# A nanobody against leucine-responsive regulatory protein

The target is leucine-responsive regulatory protein from Actinomycetes.

Target sequence: MTDLPKDVRGLDHIDLELLSLLRADGRMPNNALAERVGIAPSTCLTRIRRLREIGAIRGFHADVDPSWIGRPIQAMIAVRIRSDARDGIGKFAESLAGIPAVRDVYFISGNYDFLLHVAAADVDDLRSVITERLSGTRLIAGTETYLIFEHRRGG

Starting nanobody, numbered sequentially rather than by an antibody scheme: QVQLVESGGGLVQAGGSLRLSCAASGFTSSNYYMWWYRQAPGKEREWVAAIYVEGGATWYADSVKGRFTISRDNAKNTVYLQMNSLKPEDTAVYYCNVLILGFNRPPESYWGQGTQVTVSA

The two are predicted to dock like this:
Amino acid sequence: MTDLPKDVRGLDHIDLELLSLLRADGRMPNNALAERVGIAPSTCLTRIRRLREIGAIRGFHADVDPSWIGRPIQAMIAVRIRSDARDGIGKFAESLAGIPAVRDVYFISGNYDFLLHVAAADVDDLRSVITERLSGTRLIAGTETYLIFEHRRGG
Amino acid sequence: QVQLVESGGGLVQAGGSLRLSCAASGFTSSNYYMWWYRQAPGKEREWVAAIYVEGGATWYADSVKGRFTISRDNAKNTVYLQMNSLKPEDTAVYYCNVLILGFNRPPESYWGQGTQVTVSA
Repeated sequence: MTDLPKDVRGLDHIDLELLSLLRADGRMPNNALAERVGIAPSTCLTRIRRLREIGAIRGFHADVDPSWIGRPIQAMIAVRIRSDARDGIGKFAESLAGIPAVRDVYFISGNYDFLLHVAAADVDDLRSVITERLSGTRLIAGTETYLIFEHRRGG
Repeated sequence: QVQLVESGGGLVQAGGSLRLSCAASGFTSSNYYMWWYRQAPGKEREWVAAIYVEGGATWYADSVKGRFTISRDNAKNTVYLQMNSLKPEDTAVYYCNVLILGFNRPPESYWGQGTQVTVSA
């Protein structure tokens, strides 16, 4: 019994291969992508435009090591919201993403409500982010900090 | 009243070695990091080495990898920085820092007064 290629959310096997190639090298030229997946360059361009339009490709960005821009200290900060403040949690999540040191915000299950990936200039700057930008609000019940000394991107 | 006392600084010729010590007291947490930072005249303070006291894991700035070693003696609550193959560029005031991670609390950061290291050509 031979299975046909399976679609994922309306993406065919060519779309999925384009996503894989671009995830590995976002600057791969369109002609090279088209050749790799076996389609005409004009078709490749149209597929990539649609992948962006539907949100399968969220954008193209440099993967910058924060140590090269003066923020070598990285941490994951777990944040718990006060039980009496949970009605405003969505607005609070938006405000967290606006903090310059915050790289990513995750709304999570369990004993904490958020995980924040932050990058800071030094340990005093990291402490300042937590004490002044996080704990200075009336919404936070507690934080827990995990220093990150190595980060590897997986597949 | 967290106290950090650095010692072991001094004048040394290039290629030489020094061992810095930082004795820490006045806190009860077992979840903390000890750091060495340095600051040369006219420059910003920069981190040099870090150690997680319970696990012994260590990290180094690129400029000192292979030359400096951070270590600990938990019985004495003391952290050491063995500095080998010293260069004039290593001349700075070296500061000890403790970063105490509290459960459900913001971290606490405390600094020592610093110890001068001067490396002559």

Every structure and binding outcome here is computed, not measured.

## CDR2 and CDR3

Q: Binder A50, in CDR2, only grazes target F149. Is A to S at position 50 a neutral change for predicted binding?

A: No, it's detrimental, and the starting design remains the parent sequence. The variant cannot be placed reliably on the target. A hydroxyl may be unwelcome beside that aromatic ring.

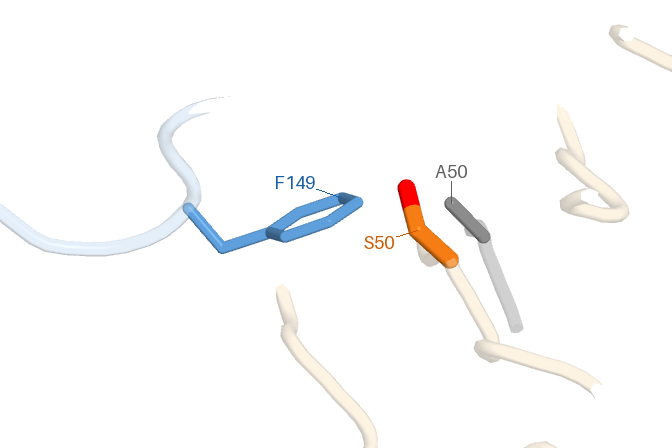
A to S at position 50 beside target F149, with the old side chain gray, the new one orange and target residues blue. The close-ups each come from a single predicted structure, whose polar contacts are dashed; the text counts only contacts that most of the models share.

Q: In CDR3, L99 rests against target V123 and L147, R105 pairs backbones with target T143, and S109 hydrogen-bonds to target D124. Do L to T at position 99, R to G at position 105 and S to N at position 109 push predicted affinity up or down?

A: Far up, and this becomes the parent sequence. T99 only skims target V123, and G105 keeps the backbone pairing. N109 holds target D124 while also touching V123 and bonding to its backbone. The longer amide plausibly helps, though this variant cannot separate the mutations.

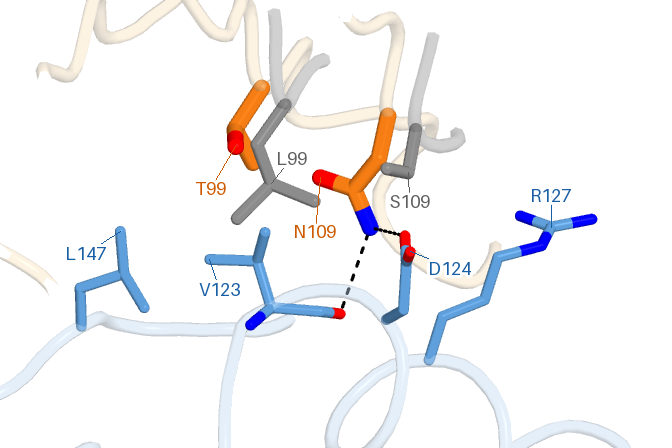
S to N at position 109 and L to T at position 99, with target V123, D124, R127 and L147.

Q: Binder A50 now rests against target F149, while G102 and F103 brush the surface around target E144. Is modelled binding lower or higher after A to Y at position 50, G to R at position 102 and F to I at position 103?

A: Much lower. The new residues make only glancing contact, binder W35 loses target L147 and F149, and N104 loses target R80. The bulky tyrosine may disturb the neighboring aromatic packing.

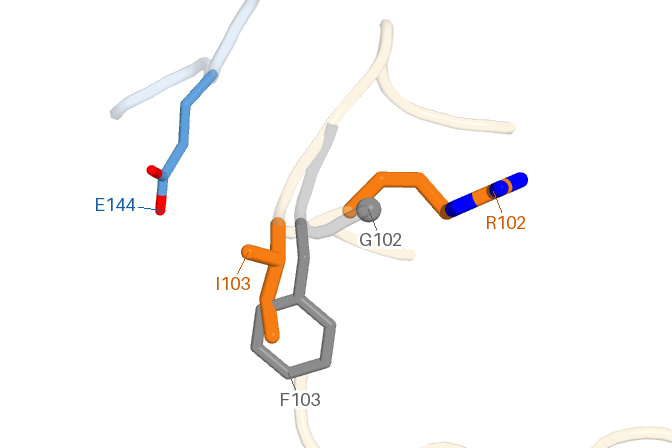
F to I at position 103 and G to R at position 102, near target E144.

## CDR3 along the target's helix and strand

Q: Binder N104 bonds to target R80 and T143, P106 lies against target R127, I130 and T131, and N109 holds target V123 and D124. What do N to Q at position 104, P to Y at position 106 and N to Q at position 109 do to the complex's predicted strength?

A: They weaken it greatly, and no trustworthy arrangement emerges. Each side chain grows, so crowding is a possible cause.

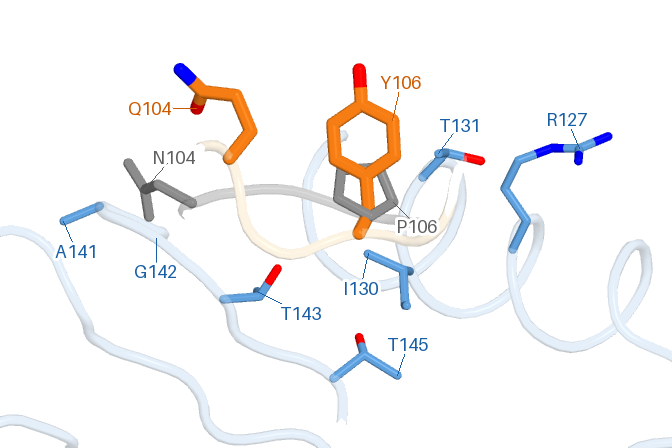
P to Y at position 106 and N to Q at position 104, near target R127, I130, T131 and T143.

Q: Binder L101 grazes target T145, while N104 and P106 hold the strand and helix as before. Is a variant with L to I at position 101, N to G at position 104 and P to G at position 106 predicted to bind more strongly?

A: No, more weakly. The glycines make backbone bonds to target T143 and R127, but framework Y37 loses target D122 and its bond to V123, and W47 loses target P72. A floppier loop may seat the nanobody differently.

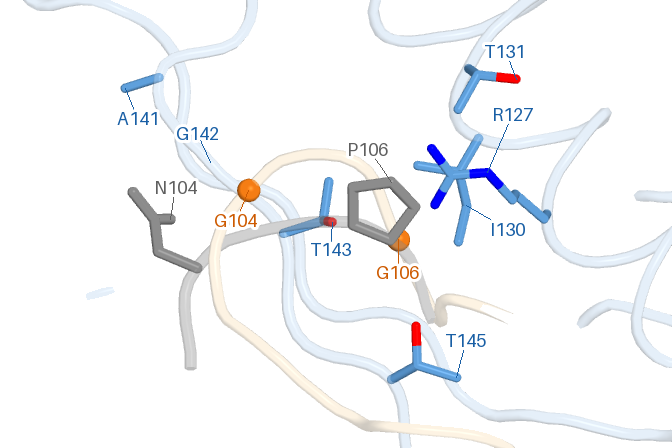
P to G at position 106 and N to G at position 104, near target R127, I130, T131 and T143.

Q: Binder N97, at the base of CDR3, lightly touches target V123. Is N to V at position 97 neutral for computed binding?

A: No, it's beneficial, and V97 joins the parent sequence. Its own contact stays light, while binder P107 settles against target R127. Valine probably suits the nonpolar surroundings of target V123 better than an amide does.

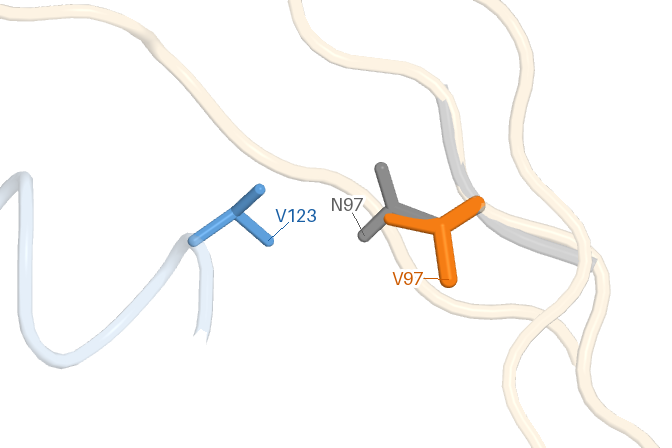
N to V at position 97, beside target V123.

Q: Binder W59 leans on target F149, N104 bonds to target R80, and G105 pairs with target T143. Would you expect W to M at position 59, N to Q at position 104 and G to S at position 105 to move affinity up or down?

A: Neither, by this prediction, so the parent sequence stays. M59 and S105 keep those contacts, and Q104 trades target R80 for backbone bonds with T143 and E144. Target F149 exchanges binder W35 and A50 for Y52 and A57. Gains and losses may cancel.

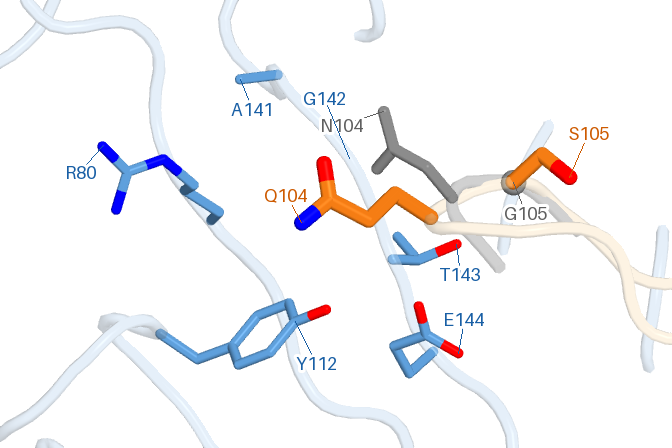
N to Q at position 104 and G to S at position 105, near target R80, Y112, T143 and E144.

Q: Binder N109 hydrogen-bonds to target D124 and the backbone of target V123. Is predicted binding lower or higher after N to S at position 109 alone?

A: Far lower. Serine still touches target V123 but makes neither bond, and binder W47 and P107 lose packing too. This isolates the value of the asparagine, whose amide probably spans a gap that serine cannot.

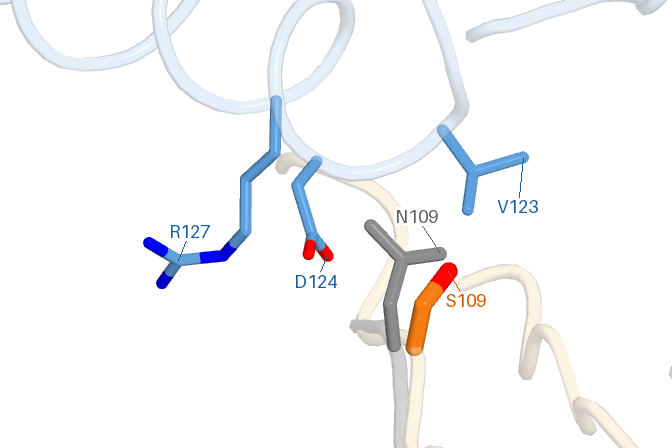
N to S at position 109, with target V123, D124 and R127.

## The rim of the interface

Q: Binder Y32 and G55 have no lasting target contact, and F103 skims target Y112, T143 and E144. What do Y to S at position 32, G to T at position 55 and F to K at position 103 do to the modelled strength of the complex?

A: They strengthen it, and all three enter the parent sequence. The new residues stay peripheral, but binder L101 closes onto target T145 and L147, and P107 onto target L126. Lysine may suit the acidic target E144, yet no salt bridge appears, and the responsible mutation is unknown.

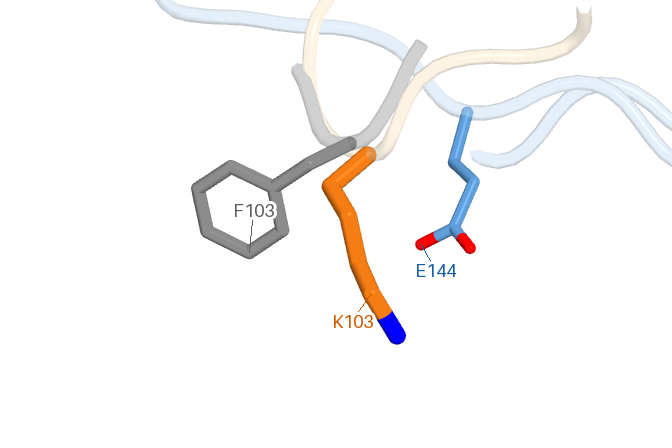
F to K at position 103, near target E144.

Q: Binder K103 brushes that same rim, G105 pairs with target T143, and N109 holds target V123 and D124. Is a variant with K to F at position 103, G to R at position 105 and N to S at position 109 predicted to bind more strongly?

A: No, it appears weaker. R105 preserves the backbone pairing, but S109 lacks the asparagine's bonds, and binder L101 pulls back from target T145 and L147. Serine likely contributes, given its effect alone.

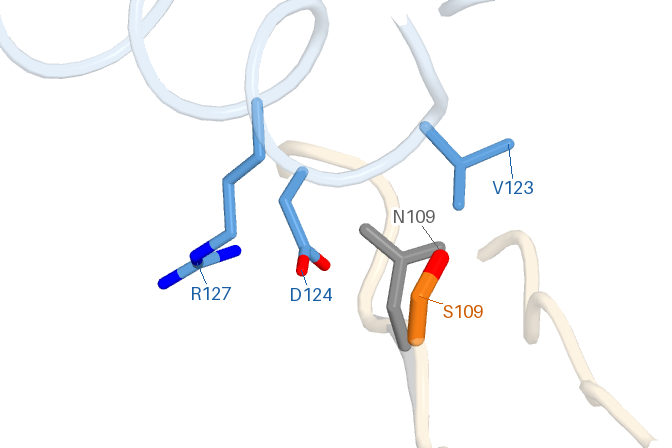
N to S at position 109, beside target V123, D124 and R127.

## Around target V123 and L147

Q: Binder V97 makes only slight contact with target V123. Is V to G at position 97 neutral as far as predicted binding goes?

A: No, it's severely detrimental. Glycine loses that contact, and binder W35 loses target I73, L147 and F149, although E108 gains a salt bridge to target R127. Valine may buttress the hydrophobic core, which would fit its advantage over both asparagine and glycine.

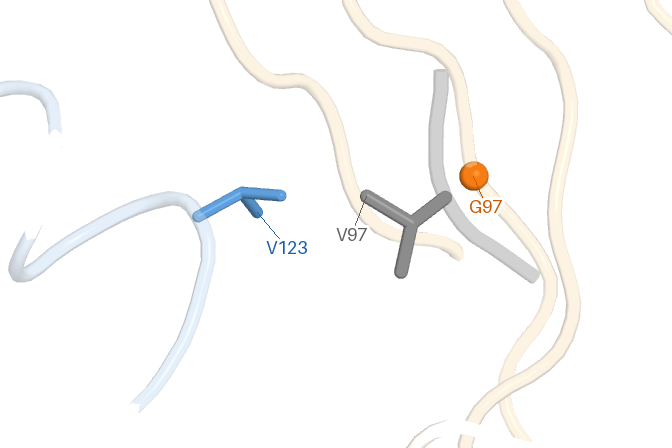
V to G at position 97, beside target V123.

Q: Binder L101 lies against target T145 and L147, G105 pairs with target T143, and N109 bonds to target V123 and D124. Do L to V at position 101, G to S at position 105 and N to F at position 109 send computed affinity up or down?

A: Sharply down, with no dependable placement to inspect. Phenylalanine cannot supply the amide's hydrogen bonds, and the shorter valine may fall short of the strand.

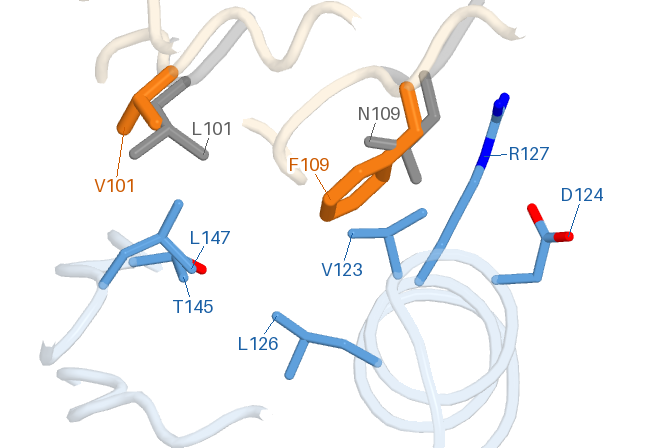
N to F at position 109 and L to V at position 101, near target V123, D124, T145 and L147.

Q: Binder W35 contacts target I73, V123, L147 and F149, while N104 and G105 bond to the backbone of target T143. Is expected binding lower or higher after W to F at position 35, N to R at position 104 and G to R at position 105?

A: Lower. Both arginines pair backbones with target T143, but F35 misses target I73, and binder P107 shifts its packing from target L126 and R127 to I130. The smaller ring may cover this patch less well, though the arginines could also contribute.

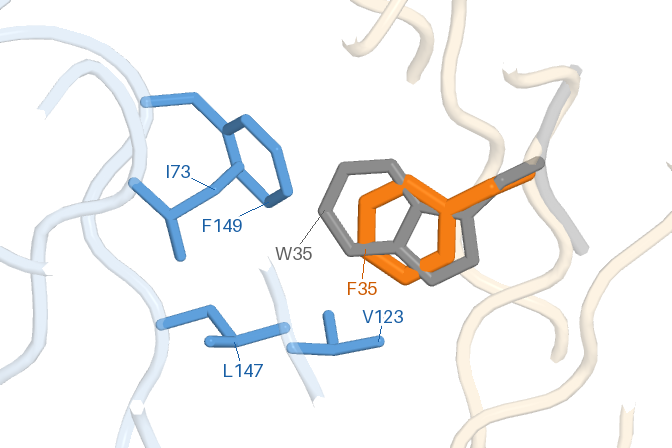
W to F at position 35, with target I73, V123, L147 and F149.

Q: Binder Y33 meets target L147 and F149, N104 bonds to target T143, and P107 nestles among target L126, R127 and T145. What do Y to W at position 33, N to W at position 104 and P to Q at position 107 do to predicted binding strength?

A: They weaken it drastically, leaving the binding geometry uncertain. Added bulk or the loss of proline's rigidity could be responsible.

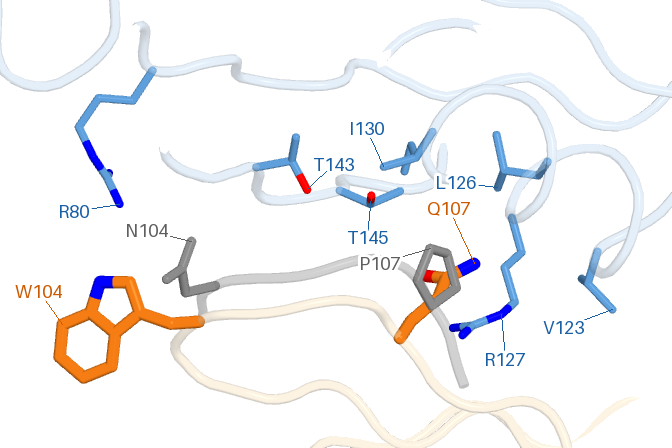
P to Q at position 107 and N to W at position 104, overlaid on the parent's pose near target R80, L126, R127 and T143.

Q: Binder W59 contacts target F149, T99 grazes target V123, and N109 holds target V123 and D124. Is a variant with W to R at position 59, T to N at position 99 and N to R at position 109 predicted to bind more strongly?

A: No, far more weakly, and it finds no convincing fit. Long, charged side chains may sit poorly against the nonpolar target F149 and V123.

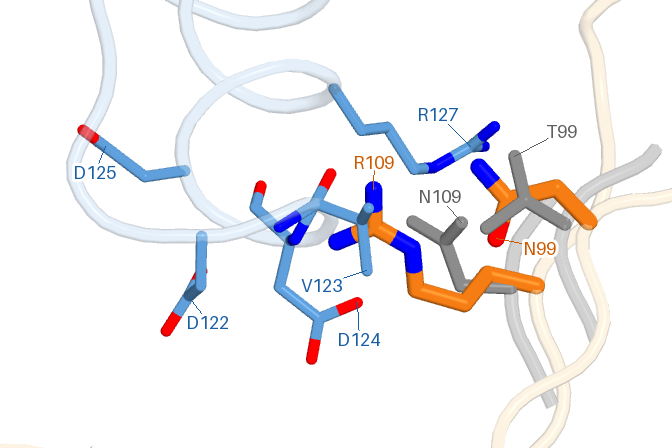
N to R at position 109 and T to N at position 99, overlaid on the parent's pose near target D122, V123, D124 and R127.

Q: Binder K103 skims the rim at target E144, G105 pairs with target T143, and N109 bonds to target V123 and D124. Together, are K to F at position 103, G to E at position 105 and N to S at position 109 neutral for modelled binding?

A: No, they're detrimental. E105 keeps the backbone pairing, and binder E108 gains a salt bridge to target R127. The lost hydrogen bonds at position 109 and loosened packing of binder L101 probably outweigh that gain.

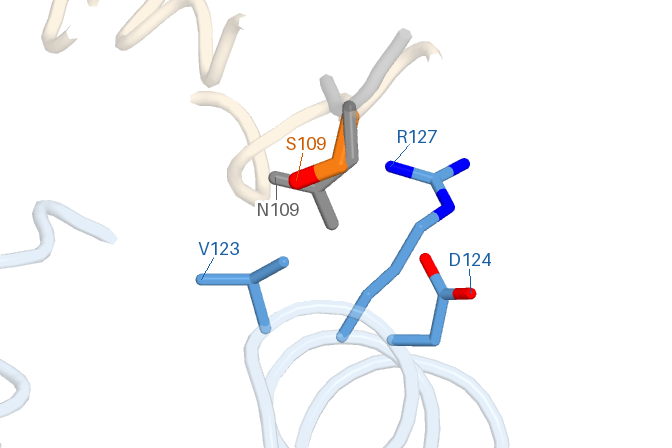
N to S at position 109, near target V123, D124 and R127.

## The whole interface

The best design is predicted to bind far better than the start, with a confidently modelled interface. It carries the new residues S32, T55, V97, T99, K103, G105 and N109.

Final sequence: QVQLVESGGGLVQAGGSLRLSCAASGFTSSNSYMWWYRQAPGKEREWVAAIYVETGATWYADSVKGRFTISRDNAKNTVYLQMNSLKPEDTAVYYCVVTILGKNGPPENYWGQGTQVTVSA

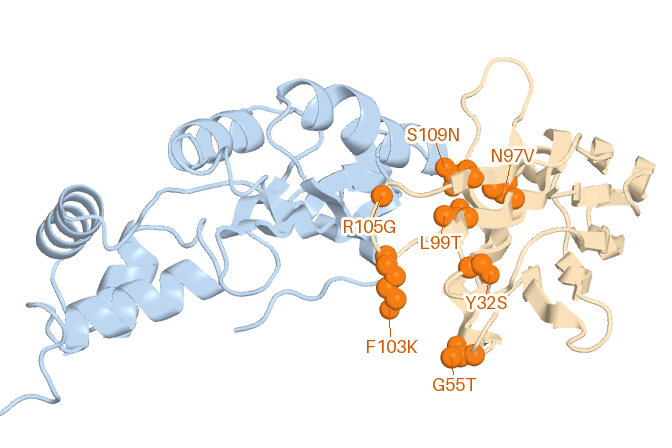
The final complex, with the target pale blue, the binder pale orange and side chains that differ from the start as orange spheres.

The predictions favor aromatic cover over target P72, I73, V123, L147 and F149, supplied by binder Y33, W35, Y37, W47 and W59. Nearby, they prefer a small nonpolar residue at binder position 50 and valine at 97. At the start of the target helix, they favor binder N109 bonding to target V123 and D124, with binder R45 and W111 also engaging that acidic patch.

Along CDR3, the favored design sets L101 against the target strand and P106 and P107 against the helix. Binder position 105 bonds through its backbone, a contact that survives several side chains. The predictions argue most directly against serine at 50 or 109 and glycine at 97. Less certainly, since these mutations come in groups, they discourage replacing the prolines, shrinking W35 or adding bulk at 109.